User: A glutamate on a helix, next to an exposed strand, marks this site on a YbaB/EbfC DNA-binding family protein from Streptomyces. How does the starting nanobody engage it?

Target: MTTPYDDEIDDLLRDYQDQRARLGDLQRSINEVAVTVTASRQVVRVTVGPQGQLLSVEFPTGAYRRLTPAELAEVLMTTFGQARDEAIAEVASMVAGGLPEGLDAEELLRGKADLTGILPEDPRMPATVRSYVETGRPARAEDSHDE

Starting nanobody: QVQLQESGGGLVAAGGSLRLSCAASGNIYSLLVRGWYRQAPGKERELVASIRGTGRTNYADSVKGRFTISRDNAKNTVYLAMASLKPEDTAVYYCAAARQIYTVNGQPLEGGFEYWGQGTQVTVSS

Here is the predicted structure of the unmutated complex.
């Protein structure tokens, strides 16, 4: 025979596990982002990761030999900027699908928003569970993970 | 691994409409681009449309204004709505997907797509 408290505890644990799995899937998706942009006439190819970091530079053909070092540097920097902007936009799209309303994913990625306000150190209890704890149910308090 | 399955192909009269579907299954969480290619007899395979995680779309000039690519994330399915069909649209249509984005001049490279469906025939009668 189960009690109403047993069902509520099971539901809370399931919700927490579902939320944890969703965040893990998002993190893996972000970590796997890679954007490769090839410049006109295949002069240079640049790959950029999820933090806008340069992962690789390749020269797919001999076309780079027709450029001076200054010209090649300019094409490289332009191509890198394009790849970086696209990588940030893709990550922002992923994060926006998981953000609470009112947060801007691009601001978060550029360090303008504080993620600690979204993900508190302790998971919040639903109001029904908190009410039970406050009215003298110590067993439900021990199921809360204040970390 | 990702598996892609096309459906919705068939025979249709010129001026008609069809909607192709491409359902994805398996490890789909990091597919950043989905697209449709087609290959007519005796011709090279060509990009028809693509859609990115950002929602950005790209279309071949030959289909702009007539075809629309869209995505339903809940069903892990990408659609190609084809309207005002012409006999020149007759081809095998393949869906494709990639976990990374590779572009040249703003268009995805065919060699950048890792996963391909088996193809669905679209035939437009005159």
């Amino acid at each position: 025979m189960t009690t109403p408290y047993d069902d509520e505890i099971d539901d809370l644990l399931r919700d927490y596990q579902d939320q944890r799995a969703r965040l893990g899937d998002l993190q893996r998706s972000i970590n796997e982002v890679a954007v490769t942009v090839t410049a006109s006439r295949q002069v240079v190819r640049v790959t950029v990761g999820p933090q806008g970091q340069l992962l690789s530079v390749e020269f797919p053909t001999g076309a780079y030999r027709r450029l001076t070092p200054a010209e090649l540097a300019e094409v490289l920097m332009t191509t890198f900027g394009q790849a970086r902007d696209e990588a940030i936009a893709e990550v922002a799209s992923m994060v926006a699908g998981g953000l609470p309303e009112g947060l801007d994913a691009e601001e978060l990625l550029r360090g303008k928003a504080d993620l600690t306000g979204i993900l508190p150190e302790d998971p919040r209890m639903p109001a029904t569970v908190r009410s039970y704890v406050e009215t003298g149910r110590p067993a439900r308090a021990e199921d809360s993970h204040d970390e | 691994q990702v598996q892609l399955q096309e459906s919705g192909g068939g025979l249709v009269a010129a001026g008609g409409s069809l909607r192709l579907s491409c359902a994805a299954s398996g490890n789909i969480y990091s597919l950043l681009v989905r697209g449709w290619y087609r290959q007519a007899p005796g011709k090279e395979r060509e990009l028809v449309a693509s859609i990115r995680g950002t929602g950005r779309t790209n279309y071949a000039d030959s289909v702009k204004g007539r075809f629309t690519i869209s995505r339903d994330n809940a069903k892990n399915t990408v659609y190609l709505a084809m309207a005002s069909l012409k006999p020149e649209d007759t081809a095998v249509y393949y869906c494709a997907a990639a976990r990374q984005i590779y572009t040249v001049n703003g268009q995805p490279l065919e060699g950048g797509f890792e996963y391909w469906g088996q193809g669905t025939q679209v035939t437009v009668s005159s």

Advisor: That glutamate, target Glu86, forms a salt bridge with Arg52 in the binder's CDR2. CDR3 pairs its backbone with the target strand at Ala34, Thr36 and Thr38, while CDR1 lies against target Asp25, Ser29 and Val33. Numbering is sequential along each chain, not an antibody scheme. Every structure and binding outcome here is computed, not measured.

User: The first mutant has lysine in place of Arg99 and glutamate in place of Val104. The arginine only grazes target Glu32, and the valine rests on target Thr38. What happens?

Advisor: Predicted affinity increases, making this the current lead. Lys99 has no lasting contact, Glu104 still rests on Thr38, and binder Asn105 gains a hydrogen bond to target Ser40. The loop may settle better, but neither mutation can be credited alone.

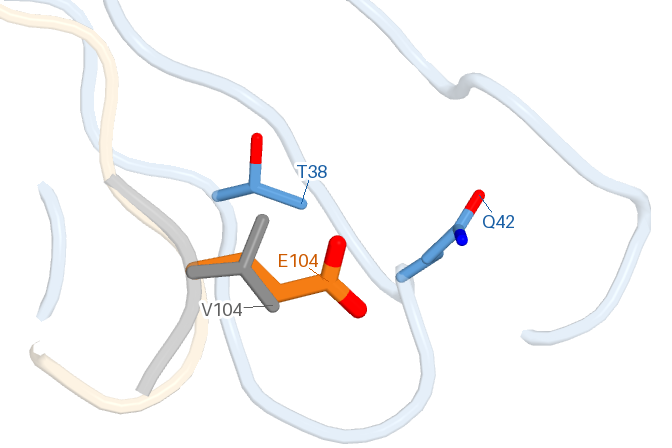
Glutamate in place of Val104 near target Thr38 and Gln42, with the old side chain gray, the new one orange and target residues blue. The close-ups each come from a single predicted structure, whose polar contacts are dashed; the discussion ignores those that don't recur across predictions.

User: What about alanine in place of Leu32 and proline in place of Gly53? The leucine touches target Val33, and the glycine backbone hydrogen-bonds to target Glu90 and Ser93.

Advisor: Predicted affinity decreases sharply, and no reliable binding arrangement emerges. Alanine may shrink a hydrophobic contact, while proline, rigid and lacking a backbone NH, may disrupt those hydrogen bonds.

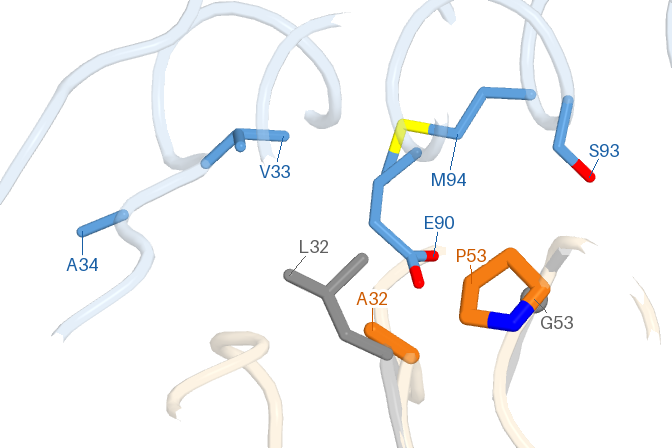
Proline in place of Gly53 and alanine in place of Leu32, overlaid on the earlier pose near target Val33, Glu90 and Ser93.

User: And histidine in place of that same Gly53, with phenylalanine in place of Tyr102, which lies against target Thr36?

Advisor: There is a large decrease in predicted affinity, and the binder's placement becomes uncertain. One mutation adds a ring and the other removes a hydroxyl, but the contacts don't explain the loss.

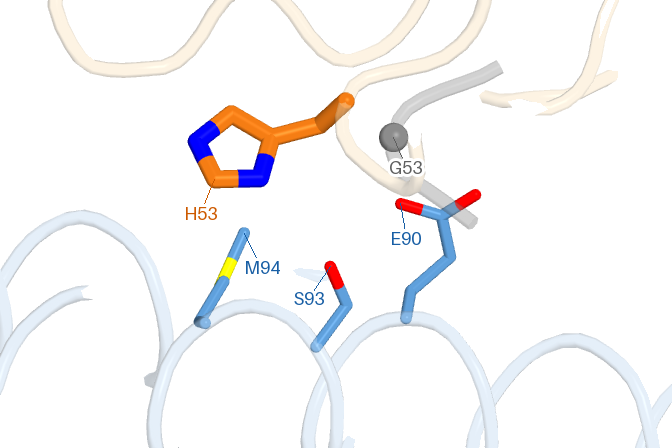
Histidine in place of Gly53, near target Glu90, Ser93 and Met94.

User: Suppose glutamate goes in place of both Arg52, the partner of target Glu86, and Thr103, whose backbone pairs with target Thr36 and Thr38.

Advisor: Predicted affinity decreases steeply, leaving no dependable model of the complex. Charge repulsion is a plausible cause, since the mutant removes a positive charge and brings two negative ones toward an acidic helix.

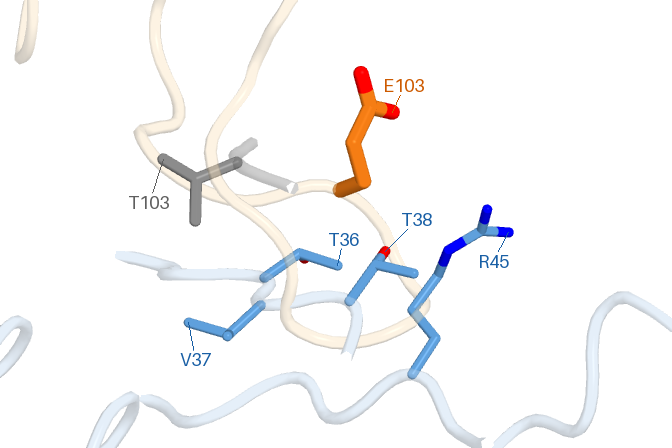
Glutamate in place of Thr103, overlaid on the earlier pose near target Thr36, Val37 and Thr38.

User: How about glutamate in place of Leu32, against target Val33, and serine in place of the strand-pairing Thr103?

Advisor: This pair greatly decreases predicted affinity, and its contacts can't be assigned. A carboxylate probably suits valine poorly, and serine favors strand geometry less than threonine does. Either could matter.

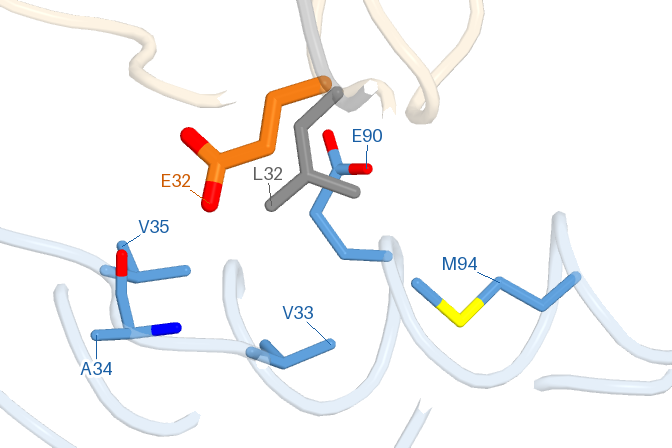
Glutamate in place of Leu32, near target Val33, Glu90 and Met94.

User: Binder Glu104 rests on target Thr38. What does tyrosine in place of Glu104 do?

Advisor: Predicted affinity is about unchanged, so the current lead keeps glutamate. Tyrosine touches target Ser40 as well as Thr38, but the added contact brings no evident benefit.

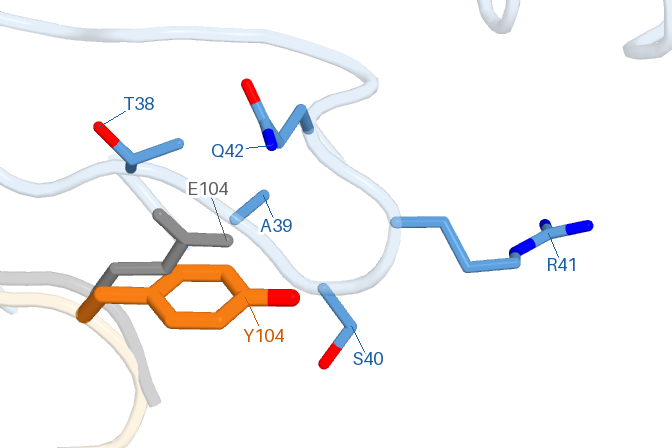
Tyrosine in place of Glu104, near target Thr38 and Ser40.

User: Next is histidine in place of Tyr102 and aspartate in place of Thr103. Both old residues meet target Thr36, and the threonine also bonds to Thr38.

Advisor: Predicted affinity decreases heavily, with no trustworthy placement. Aspartate is a poor strand former and would sit near target Glu86, which makes it a suspect, though histidine may contribute.

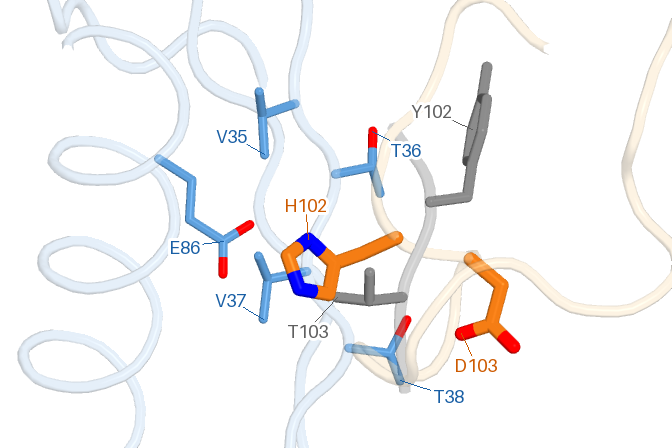
Aspartate in place of Thr103 and histidine in place of Tyr102, overlaid on the earlier pose near target Thr36, Val37 and Glu86.

User: What of phenylalanine in place of Leu32 and methionine in place of Asn105? The old residues contact target Val33 and Ser40, respectively.

Advisor: Predicted affinity decreases, and the binding geometry is unresolved. The ring may fit less well than leucine, and methionine cannot reproduce the hydrogen bonding of an asparagine side chain.

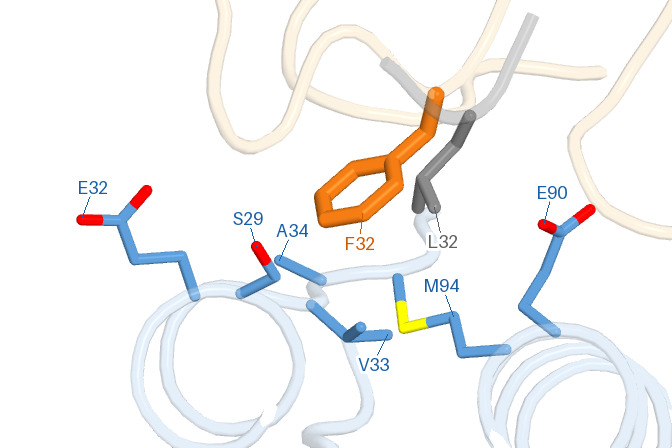
Phenylalanine in place of Leu32, near target Val33 and Met94.

User: Take lysine in place of Ser30, which touches target Ser29, and methionine in place of Gln100, which touches target Ala34.

Advisor: A large decrease in predicted affinity follows, without a credible docked arrangement. Lysine may be too long for serine's spot, but the contacts offer no firm explanation.

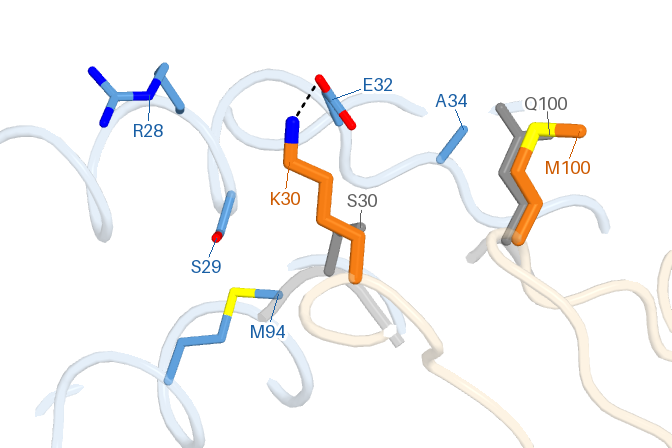
Lysine in place of Ser30 and methionine in place of Gln100, near target Ser29 and Ala34.

User: And asparagine in place of Tyr29 with tyrosine in place of Thr54? Tyr29 lies on target Asp25, and Thr54 on target Ala89 and Glu90.

Advisor: Predicted affinity decreases sharply, and the binder can't be placed reliably. CDR1 loses a broad packing surface while CDR2 gains a ring that may crowd the helix.

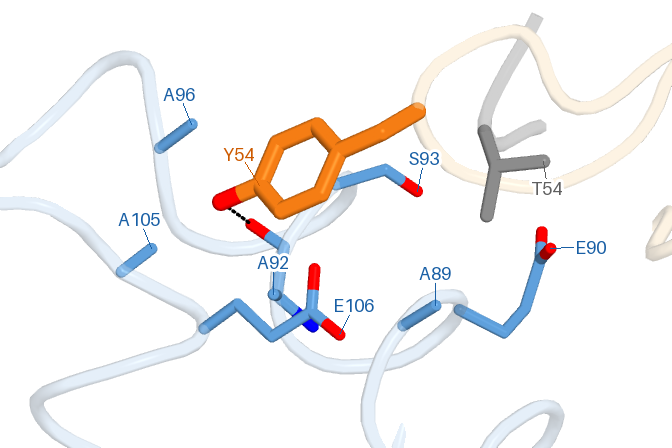
Tyrosine in place of Thr54, near target Ala89, Glu90 and Ser93.

User: What about serine in place of Thr54, at that same helix contact, and aspartate in place of Tyr102, over target Thr36?

Advisor: This mutant increases predicted affinity and becomes the current lead. Ser54 still touches target Ala89 and now hydrogen-bonds to Glu90 through both backbone and side chain. Asp102 keeps the Thr36 contact and adds a salt bridge to target Arg45. Both plausibly improve the polar match, though their shares can't be separated.

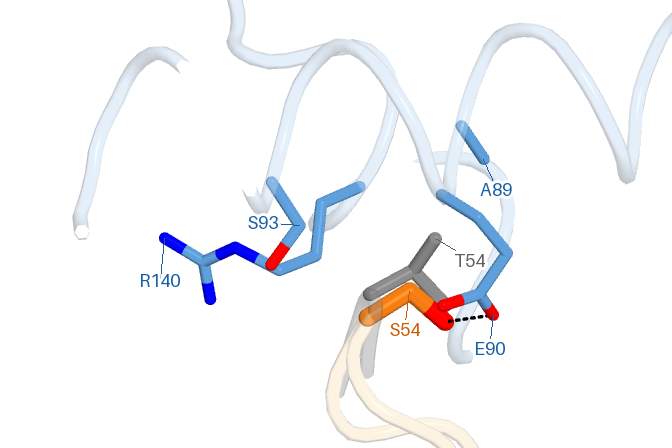
Serine in place of Thr54, near target Ala89, Glu90 and Ser93.

User: Now put tyrosine in place of both Gln100, beside target Ala34, and Asp102, the partner of target Arg45.

Advisor: Predicted affinity decreases greatly, with no clear binding mode. Giving up the salt bridge probably costs something, but earlier leads accommodate Tyr102, so the ring at position 100 may also be responsible.

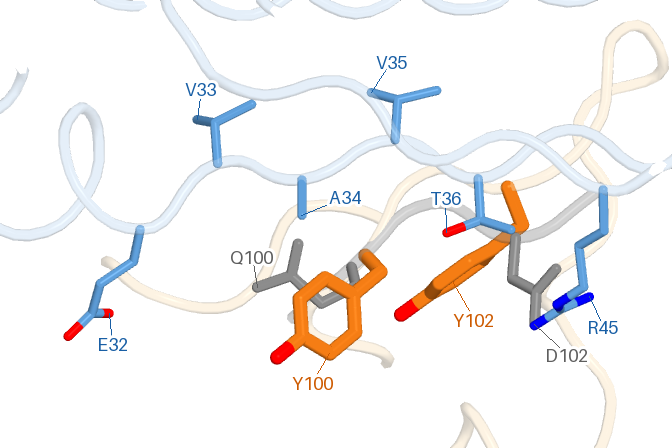
Tyrosine in place of Asp102 and Gln100, overlaid on the earlier pose near target Ala34, Thr36 and Arg45.

User: Binder Thr103 holds target Thr36 and Thr38 through backbone hydrogen bonds. What follows from leucine in place of Thr103?

Advisor: Predicted affinity increases, and leucine joins the current lead. The backbone bonds persist, while the side chain now nestles against target Val37 and Glu86. It likely fills space between strand and helix, adding nonpolar contact without the charge that glutamate or aspartate brings.

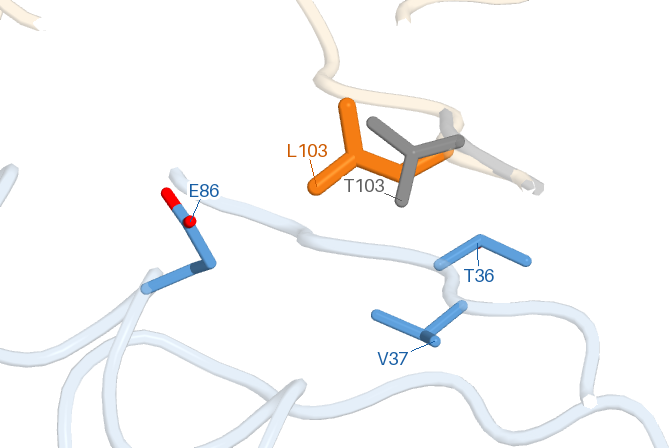
Leucine in place of Thr103, near target Thr36, Val37 and Glu86.

User: Consider phenylalanine in place of Tyr29, now against target Asp25 and Leu26, and threonine in place of Arg52, which pairs with target Glu86.

Advisor: The decrease in predicted affinity is large. Phe29 keeps both contacts, Thr52 hydrogen-bonds to target Glu86 and Glu90, and binder Ser54 gains a bond to Glu86. However, the salt bridge is gone, binder Asn27 loses target Asp25 and Ser29, and binder Gln100 loses target Ala34. Neutral hydrogen bonds may be a poor substitute for the charge pair.

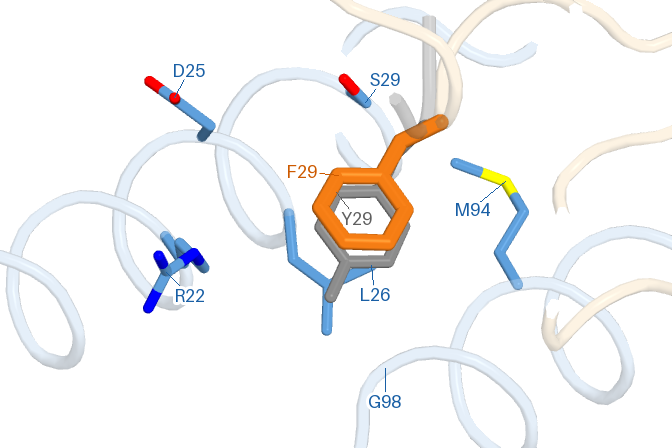
Phenylalanine in place of Tyr29, near target Asp25 and Leu26.

User: What about tyrosine in place of Gly53, whose backbone bonds to target Glu90 and Ser93?

Advisor: Predicted affinity holds roughly steady, and glycine stays. Tyrosine keeps the Glu90 bond and lies across target Ser93 and Met94, but the Ser93 bond disappears and binder Ser54 leaves target Ala89. Gains and losses may cancel. Bulk alone therefore seems unlikely to explain the proline and histidine mutants.

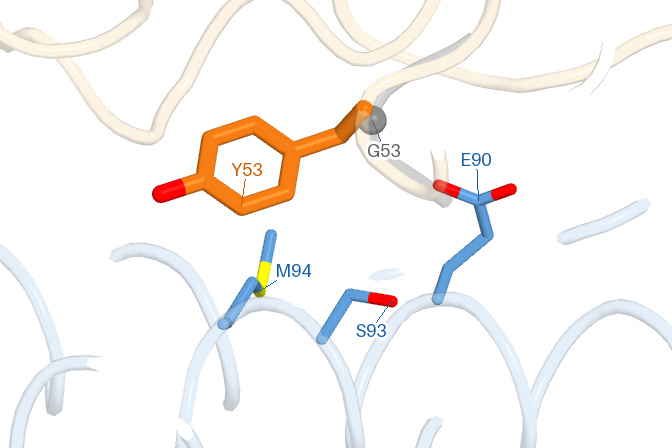
Tyrosine in place of Gly53, near target Glu90, Ser93 and Met94.

User: And leucine in place of Tyr29 with aspartate in place of Ser54? The tyrosine covers target Asp25 and Leu26, while the serine meets target Ala89 and Glu90.

Advisor: Predicted affinity decreases steeply, and no convincing complex results. Aspartate would probably repel Glu90, and leucine may not replace the flat ring.

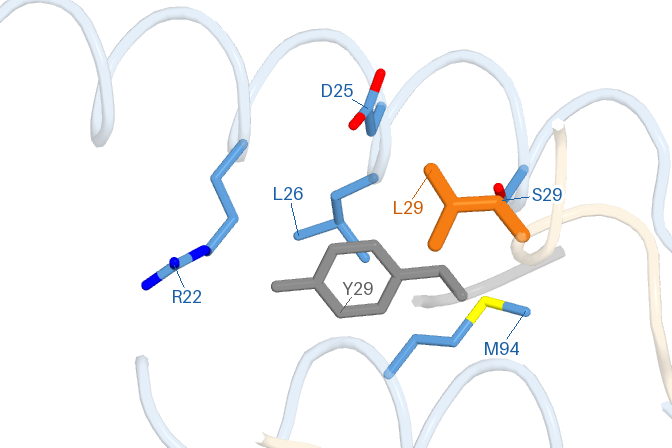
Leucine in place of Tyr29, overlaid on the earlier pose near target Asp25 and Leu26.

User: What does threonine in place of Arg52 do alone, at the salt bridge to target Glu86?

Advisor: By itself it sharply decreases predicted affinity and leaves the placement uncertain. This isolates Arg52 as important, probably for its charge and reach, and could account for the earlier loss alongside Phe29.

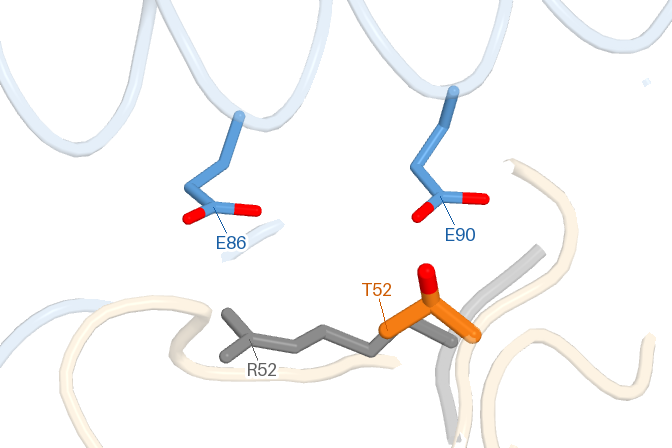
Threonine in place of Arg52, overlaid on the earlier pose near target Glu86 and Glu90.

User: Binder Arg56 also forms a salt bridge with target Glu86. What about histidine in place of Arg56?

Advisor: Predicted affinity hardly moves, so the current lead stands. His56 makes no persistent contact. Binder Arg52 and Ile101 gain packing against Glu86, while Leu103 loses it. This second salt bridge appears dispensable when Arg52 remains.

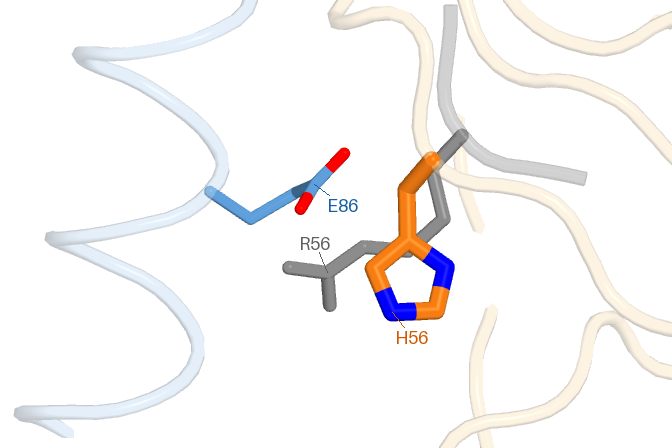
Histidine in place of Arg56, near target Glu86.

User: Which design is best overall?

Advisor: It carries lysine in place of Arg99, glutamate in place of Val104, serine in place of Thr54, aspartate in place of Tyr102 and leucine in place of Thr103. Predicted affinity increases greatly over the start, and the interface is modelled with confidence.

Final nanobody: QVQLQESGGGLVAAGGSLRLSCAASGNIYSLLVRGWYRQAPGKERELVASIRGSGRTNYADSVKGRFTISRDNAKNTVYLAMASLKPEDTAVYYCAAAKQIDLENGQPLEGGFEYWGQGTQVTVSS

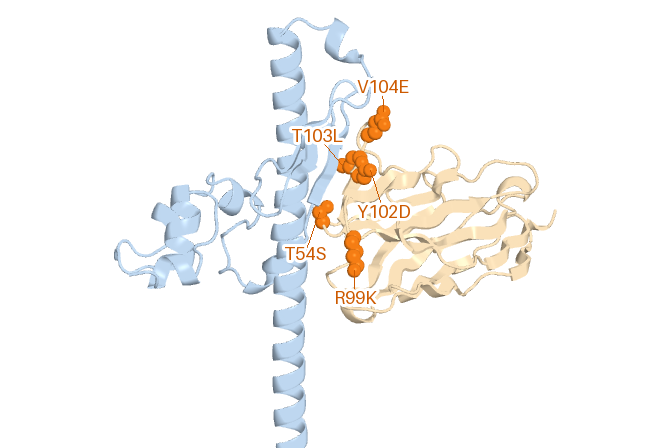
The whole final complex, with the target pale blue, the binder pale orange and side chains that differ from the start as orange spheres.

User: So what does this target want from a binder?

Advisor: The predictions favor a CDR3 that pairs with the target strand through the backbones of binder positions 101 and 103. Hydrophobic side chains suit both, with Ile101 on target Val35 and Leu103 on target Val37. Between them, an aspartate can reach target Arg45.

At the acidic helix, they favor binder Arg52 against target Glu86 and a small hydroxyl side chain at binder position 54 for target Glu90. In CDR1, every lead keeps an aromatic residue at 29 and leucine at 32, though the evidence there comes only from paired mutations. Binder positions 53, 56 and 104 each tolerate at least one quite different residue.

The clearest thing to avoid is losing Arg52. Less certainly, the predictions disfavor acidic residues at binder positions 32, 52, 54 and 103, proline at 53, and large rings at 54 or 100.